Side-chain swaps in a nanobody against a DUF3139 domain-containing protein

The target, a DUF3139 domain-containing protein from Bacillota (possibly one domain of it): MKAKKKRRLLLLIAILAILAYQYPVQKFLASKKFEAYLTAQGVSREQIESEEMIKDWKQGGYLVIVIFQDDPNYKYYYHYGLWTHHRGENLKFHQMSLEIIDIQKSMVLDEPYEGKCKYPPISE

The starting binder, a nanobody of 116 residues: EVQLVESGGGLVQPGRSLTLSCAASGFTEGIQFMGWYRQAPGKQRELVAAIRRGRTKYADSVKGRFTISRDNAKNSIYLQMNSLRPEDTALYYCAAVDLRILDLYWGQGTQVTVSS

The two are predicted to dock like this:
């Protein structure tokens, strides 16, 4: 009786530890990778007009949605997750990607970015 | 262990020049992005100059006066600062990003003071 209760308590503790790791830890990691991505784009945080970080339940990980003060026509979607890149590319270990949406046209920007957005995605 | 060590800061008169250096150590893979940031008292940290695979970017306030360069053999970057102005007074930081894993590293900073 006590052995079963102790085993169930240990399982509950393990589940709670896994959940704590999955959500707050992943959120912290996402914010660290987001800072690194911004730095490599040459962006200062003072340029951010709005920033929203949300959990991506469909693809996993976290999504940081940004509008920049000096580029207000575009929404920047920074996705942090366990994704591997497209099959046609080399395996990448960093897990942050960027999609940029034209707010007025509701269209995803694609290459070339010149003359469109100010902070294009980082390319290898 | 990754380390970035800045050097070359100091007190200089307006119109003079100064060269900052940043030596990177402890990287097992190549660092793809390196740059200089600065923070003046009461202001936020701002980009000064960055270099990635031979491409450079400069803040508008320093274009034509500052030049960033990289020595891959020494794994170091340099910032040549010419025609220094009092508004260039700040703590200058070296930054590096390992784009493969998106890890950001900062140096300790080196003080540049431009005053007559």
């Amino acid at each position: 009786m006590k052995a079963k209760k102790k085993r169930r308590l240990l399982l509950l503790i393990a589940i709670l530890a896994i959940l704590a790791y999955q959500y707050p830890v992943q959120k912290f990691l996402a914010s660290k990778k987001f800072e690194a991505y911004l730095t490599a784009q040459g962006v200062s945080r003072e340029q951010i007009e709005s920033e929203e970080m949300i959990k991506d339940w469909k693809q996993g990980g976290y999504l940081v949605i940004v509008i920049f003060q000096d580029d207000p026509n575009y929404k920047y979607y920074y996705h942090y997750g366990l994704w591997t890149h497209h099959r046609g590319e080399n395996l990448k270990f960093h897990q942050m990607s960027l999609e940029i949406i034209d707010i007025q046209k509701s269209m995803v920007l694609d290459e070339p970015y010149e003359g469109k957005c100010k902070y294009p995605p980082i390319s290898e | 262990e990754v380390q970035l060590v800045e050097s070359g800061g100091g007190l200089v008169q307006p119109g003079r020049s100064l060269t900052l250096s940043c030596a990177a150590s402890g990287f097992t893979e190549g660092i793809q992005f390196m740059g200089w940031y600065r923070q003046a008292p009461g202001k936020q940290r701002e980009l000064v100059a960055a270099i990635r695979r031979g491409r450079t970017k400069y803040a508008d306030s320093v274009k034509g006066r500052f030049t960033i360069s990289r020595d891959n053999a020494k794994n170091s970057i340099y910032l040549q600062m010419n025609s220094l102005r009092p508004e260039d007074t700040a703590l200058y930081y070296c930054a590096a990003v390992d784009l493969r894993i998106l890890d950001l590293y900062w140096g300790q900073g080196t003080q540049v003071t431009v005053s007559s």

The site centres on a target helix that includes K33 to Q41, along with the stretch just after it and the C-terminal loop, I122 to E124. At the start, binder F33 in CDR1 and V97 in CDR3 rest against target T39 and A40. Further along CDR3, L99 meets target I122, L102 and L104 lie along the helix, and D103 forms a salt bridge with target K33.

Numbering is sequential along each chain and follows no antibody scheme. All structures and outcomes here are computed predictions, unverified by experiment.

The first step swaps V to L at position 97, in CDR3. If it is introduced, the predicted verdict for binding is a large impairment. Valine sits against target T39 and A40, whereas the leucine variant cannot be placed reliably on the target. There may be too little room beside the helix for a longer side chain. The starting design stays.

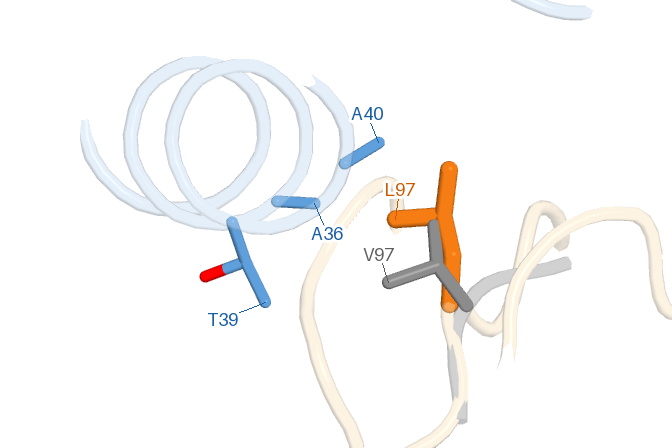
V to L at position 97, laid onto the earlier pose, with the old side chain gray, the new one orange and target A36, T39 and A40 blue. Here and below, any dashes link polar atoms that lie close in one sampled model; the text follows the consensus of the predictions, so the two can differ.

Here's my read on R to Y at position 53, in CDR2: probably a gain in predicted affinity. Arginine has no lasting contact, while tyrosine lies against target S123 and E124 and hydrogen bonds to the S123 backbone. Binder R52 shifts its hydrogen bond from that backbone to the backbone of target A40, and binder L102 loses a backbone bond to target K33. The ring plausibly gives the target's tail a surface to settle on. This becomes the best design so far.

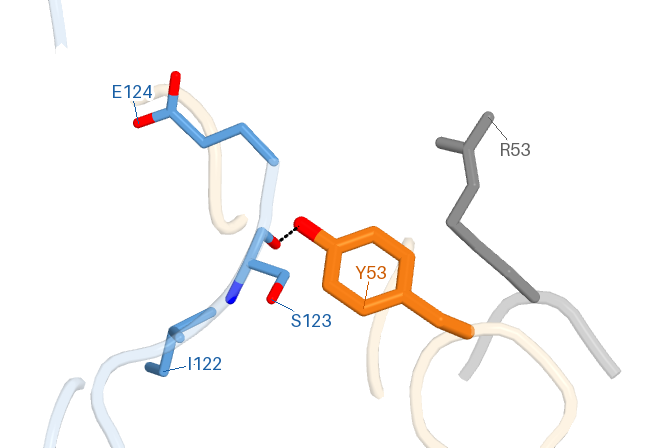
R to Y at position 53, with target I122, S123 and E124.

Our model suggests that F to W at position 33, together with V to Y at position 97, greatly hinders recognition of the target. Both original residues touch target T39, and F33 also reaches A40. The variant has no dependable binding arrangement. Two larger side chains may crowd this patch, though neither can be blamed alone. Both are dropped.

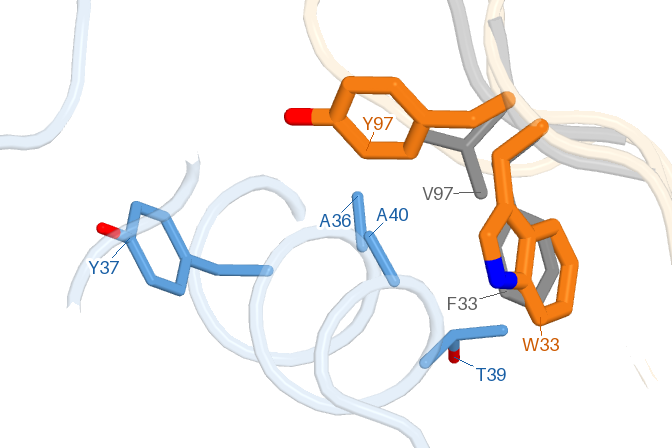
F to W at position 33 and V to Y at position 97, laid onto the earlier pose, with target A36, Y37, T39 and A40.

If L to I at position 99 and I to R at position 101 are introduced in CDR3, the expected verdict is a severe impairment of binding. Beforehand, L99 touches target I122 and the I101 backbone hydrogen bonds to target K33. Afterwards, the binder's placement is uncertain. Altered branching or a positive charge near that lysine could be responsible, and the pair is set aside.

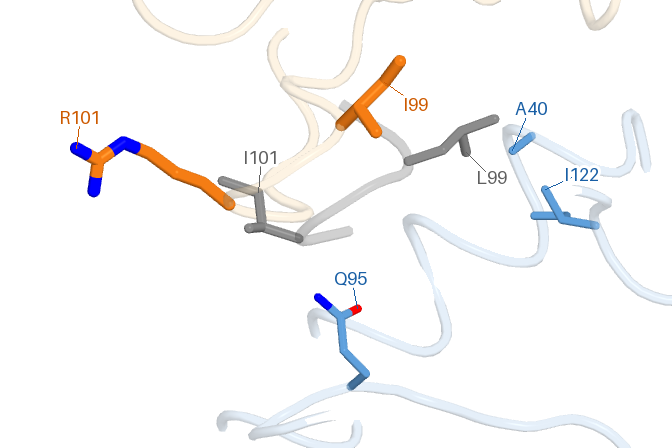
L to I at position 99 and I to R at position 101, laid onto the earlier pose, with target A40, Q95 and I122.

My read on F to N at position 33 is a large loss in predicted affinity. The phenyl ring covers target T39 and A40, and with asparagine no convincing complex forms. A small polar amide is probably a poor partner for the methyl groups of threonine and alanine. F33 stays.

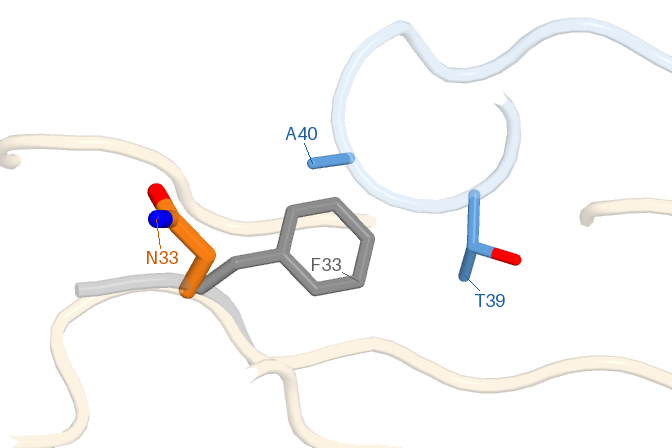
F to N at position 33, laid onto the earlier pose, with target T39 and A40.

The model suggests that F to Y at position 33 hinders recognition. Tyrosine keeps the contacts with target T39 and A40 and adds a hydrogen bond to the T39 backbone, while binder V97 gains contact with A40. These contacts do not explain the loss, though taking the hydroxyl out of water may cost more than its bond returns. The swap is not kept.

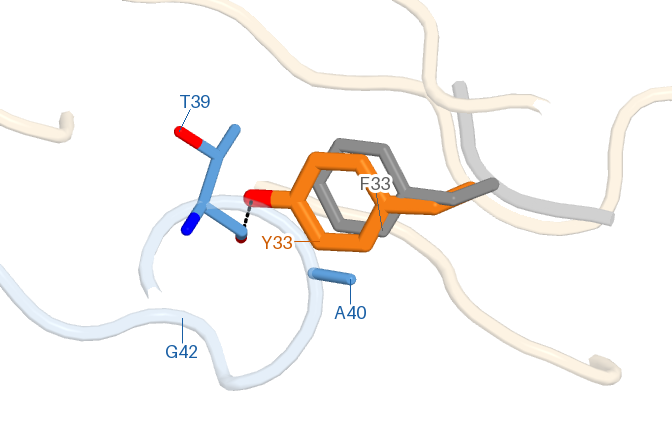
F to Y at position 33, with target T39, A40 and G42.

If F to S at position 33 comes with L to Y at position 99, the computed verdict is much poorer binding. The original side chains give nonpolar cover to target T39 and A40 and to target I122, respectively, and the variant finds no reliable position. Losing a ring at one site and adding bulk at the other could both matter. Neither swap goes forward.

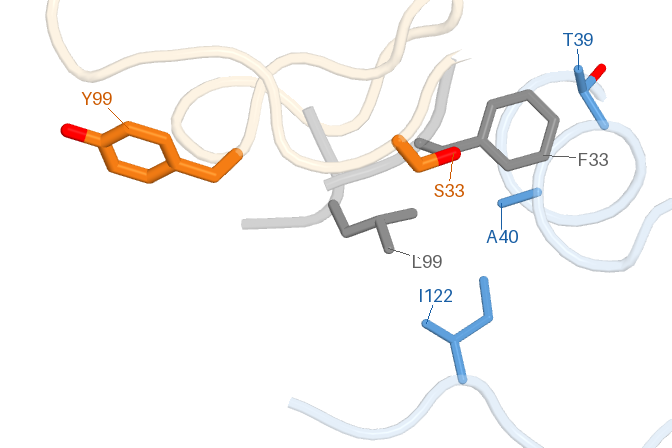
F to S at position 33 and L to Y at position 99, laid onto the earlier pose, with target T39, A40 and I122.

Here's my read on V to L at position 97, now in the design carrying Y53: probably a large loss in modelled affinity. Valine touches target T39 here, and leucine again leaves the complex unresolved. The repeat supports the idea of a tight space that suits a short, branched side chain. V97 remains.

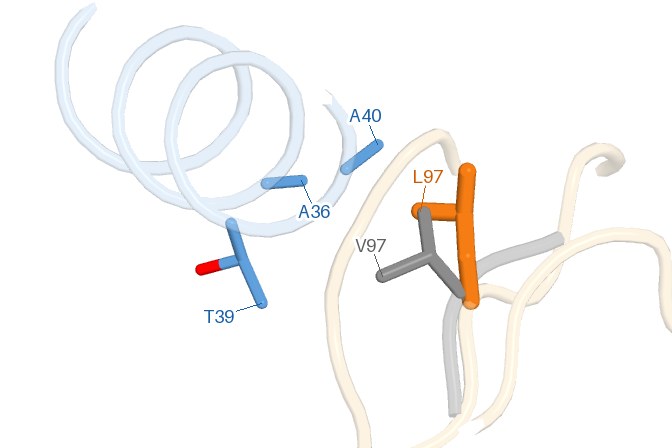
V to L at position 97, laid onto the earlier pose, with target A36, T39 and A40.

Our model suggests that L to V at position 99, with R to Q at position 100, strongly hinders recognition. In the best design so far, L99 meets target I122 and the R100 backbone hydrogen bonds to target Q95. The variant's contacts are too uncertain to read. Valine may fall short of I122, but CDR3 also loses a charge, so the cause stays open. Both swaps are discarded.

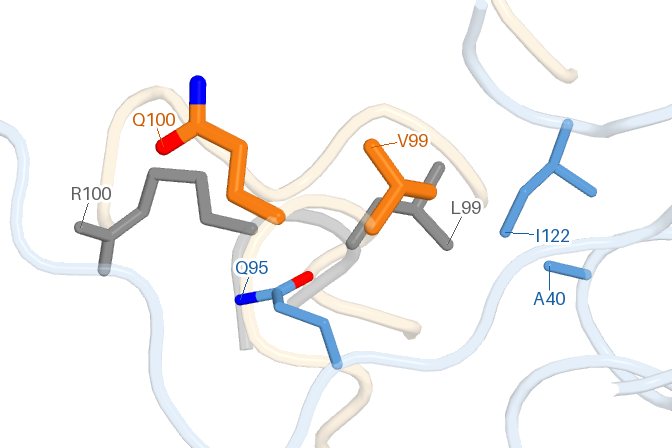
L to V at position 99 and R to Q at position 100, with target A40, Q95 and I122.

If D to N at position 98 is introduced in CDR3, the predicted verdict for binding is improvement. Neither residue holds a steady contact with the target, and the changes appear in the framework. Binder Y37 gains a hydrogen bond to the target V43 backbone, binder Q44 meets target R45, and binder E46 comes close to the like-charged target E46. Removing a charge from CDR3 may adjust how the binder sits, but no direct contact explains the gain. N98 joins Y53 in the best design so far.

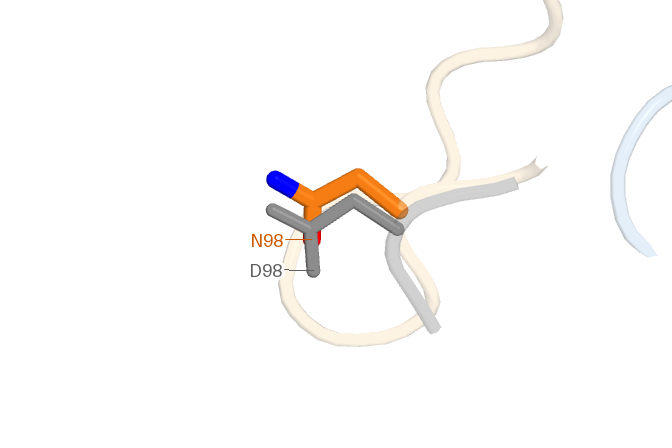
D to N at position 98, with no target residue close enough to be drawn.

My read on F to Y at position 33, this time alongside N98, is a large drop in predicted affinity. Tyrosine again keeps the ring contacts and bonds to the target T39 backbone. The framework contacts that came with N98 disappear, while binder Q44 moves to target E46 and binder R100 engages target Q95 and E124. Accommodating the hydroxyl may shift the binder unfavorably. F33 is retained.

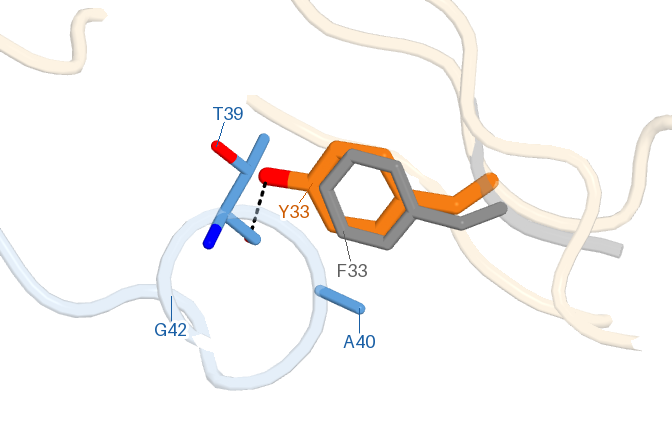
F to Y at position 33, with target T39, A40 and G42.

The model suggests that L to I at position 102, in CDR3, sharply hinders recognition. Leucine nestles among target K33, A36, Y37 and M96, and in this design its backbone hydrogen bonds to K33. Isoleucine yields no trustworthy placement. Since the two are equal in size and similarly nonpolar, shape is the likely issue, as isoleucine branches closer to the backbone. L102 stays.

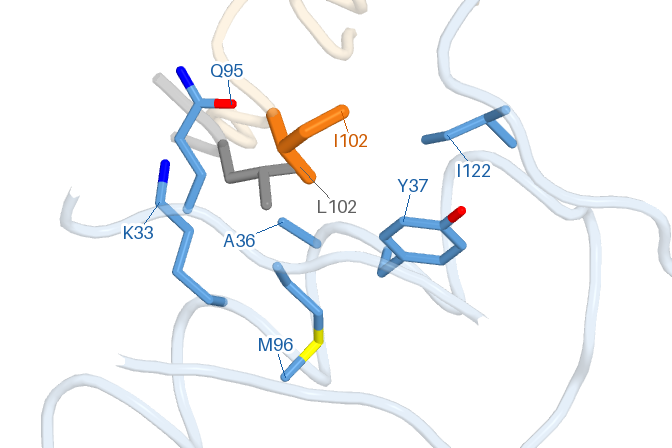
L to I at position 102, with target K33, A36, Y37, Q95, M96 and I122.

If R to L at position 52, in CDR2, and I to N at position 101, in CDR3, are introduced together, binding is expected to improve. Leucine gives up arginine's hydrogen bond to the target A40 backbone but keeps the contact with target I122. N101 preserves the backbone bond to target K33, and binder R55 gains a bond to the target E124 backbone. Leucine may suit the nonpolar I122 better, and asparagine may suit a position that binds through its backbone, but the credit cannot be divided. Both enter the best design so far.

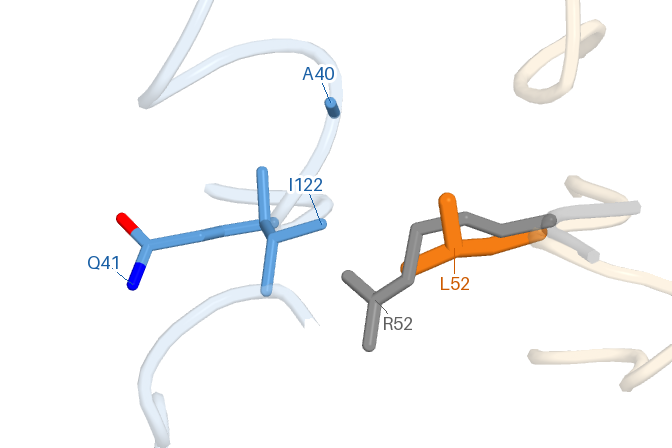
R to L at position 52, with target A40, Q41 and I122.

Here's my read on L to D at position 52: probably a large loss in computed affinity. Leucine's contact with target I122 goes, and aspartate finds no lasting partner. Binder Y53 and R55 lose their hold on target S123, and binder Y37 loses its bond to target V43. A short, charged side chain seems ill suited to an isoleucine neighbor. L52 is kept.

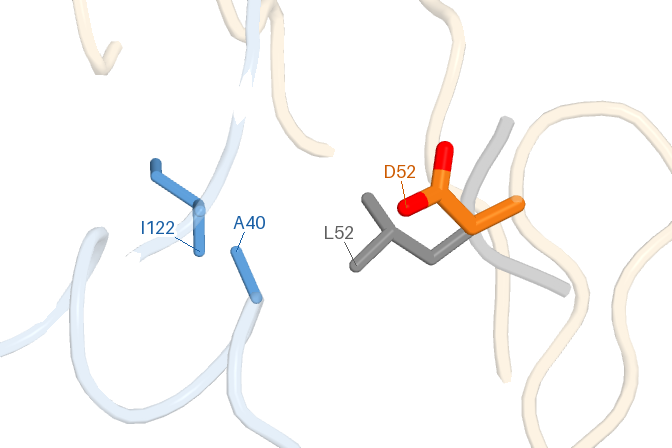
L to D at position 52, with target A40 and I122.

Our model suggests that Y to D at position 53 hinders recognition. Tyrosine lies against target S123 and E124, whereas aspartate makes no steady contact. Binder L52 also parts from target I122, and binder R55 loses its bonds to the tail. The missing ring probably matters, since arginine also failed to engage here, and repulsion from target E124 may add to the cost. Y53 remains.

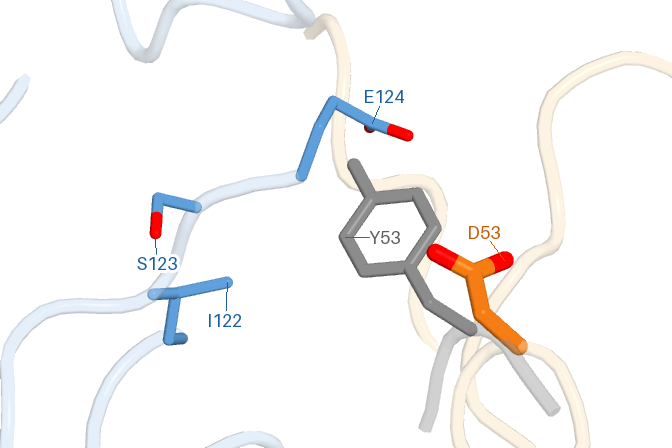
Y to D at position 53, with target I122, S123 and E124.

If F to Y at position 33 is combined with Y to D at position 53, the predicted verdict is a large impairment. Y33 keeps the helix contacts and bonds to the target T39 backbone, while D53 lets go of target S123 and E124. Binder Y37 loses its bond to target V43, and binder Q44 loses target R45 and E46. Each swap was unfavorable alone, and pairing them brings no rescue, so neither is adopted.

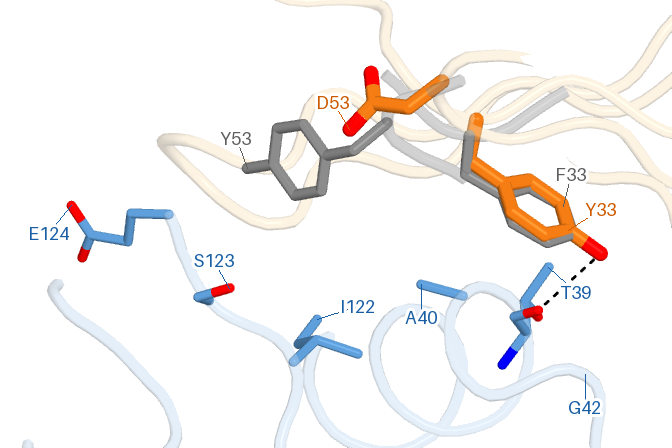
F to Y at position 33 and Y to D at position 53, with target T39, A40, G42 and I122 to E124.

My read on L to F at position 99 is a steep fall in predicted affinity. Leucine rests on target I122, and with phenylalanine the model cannot settle on a complex. This swap isolates position 99 and suggests that being nonpolar is not enough, perhaps because a rigid ring is too bulky. L99 stays.

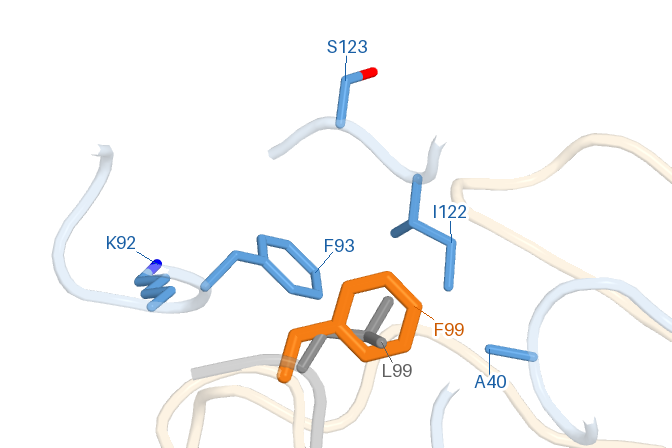
L to F at position 99, laid onto the earlier pose, with target A40, K92, F93, I122 and S123.

The model suggests that F to A at position 33 greatly hinders recognition. Alanine still touches target A40 but no longer reaches T39. Binder Y37 trades its bonds to the target T39 and V43 backbones for one to the T39 side chain, binder L47 gains target V43 and S44, and binder Q44 loses target R45. This rearrangement apparently cannot replace the ring's coverage, and the swap is dropped.

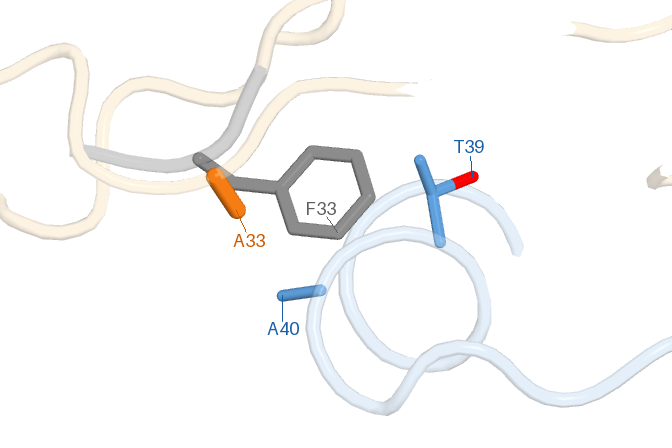
F to A at position 33, with target T39 and A40.

If R to K at position 55 is introduced in CDR2, the predicted verdict for binding is no real change. Arginine hydrogen bonds to the backbone of target S123 and E124, while lysine keeps the charge but has no steady contact. Those bonds may be worth little, as is common where water competes for them. The best design so far keeps R55.

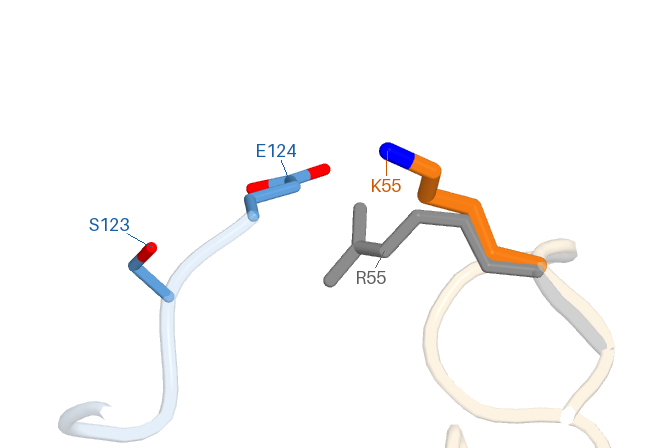
R to K at position 55, with target S123 and E124.

The best design overall carries R to L at position 52, R to Y at position 53, D to N at position 98 and I to N at position 101. It is predicted to bind far better than the start, and its interface is modelled with confidence.

Its sequence: EVQLVESGGGLVQPGRSLTLSCAASGFTEGIQFMGWYRQAPGKQRELVAAILYGRTKYADSVKGRFTISRDNAKNSIYLQMNSLRPEDTALYYCAAVNLRNLDLYWGQGTQVTVSS

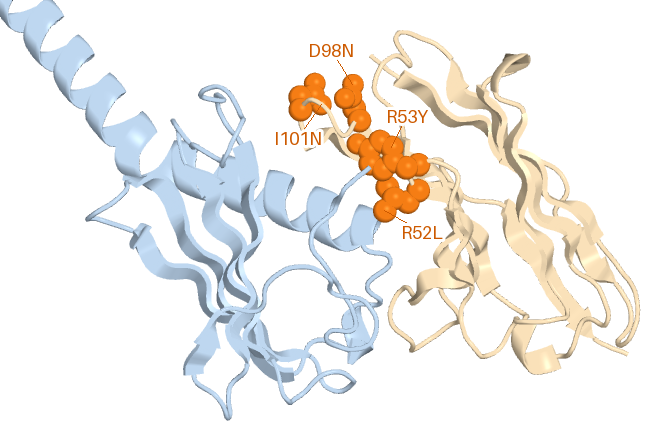
The whole final complex, with the target pale blue, the binder pale orange and the side chains that differ from the start as orange spheres.

For this target, the predictions favor closely fitted nonpolar side chains along the helix. That means phenylalanine at binder position 33 and valine at 97 over target T39 and A40, and leucine at 102 among target K33, A36, Y37 and M96. At the target's tail, they favor leucines at binder positions 52 and 99 against I122, and tyrosine at 53 against S123 and E124.

Neutral asparagine is preferred to aspartate at binder position 98, and either arginine or lysine serves at 55. Asparagine fits at 101, although it was assessed only together with L52. The salt bridge from binder D103 and the helix contacts of binder L104 persist, but no swap tests them.

The predictions argue against shrinking binder F33 or giving it a hydroxyl, lengthening V97, placing a ring at 99, moving the branch point at 102, and putting aspartate at 52 or 53. Across these variants, they favor keeping a snug fit over adding a hydrogen bond.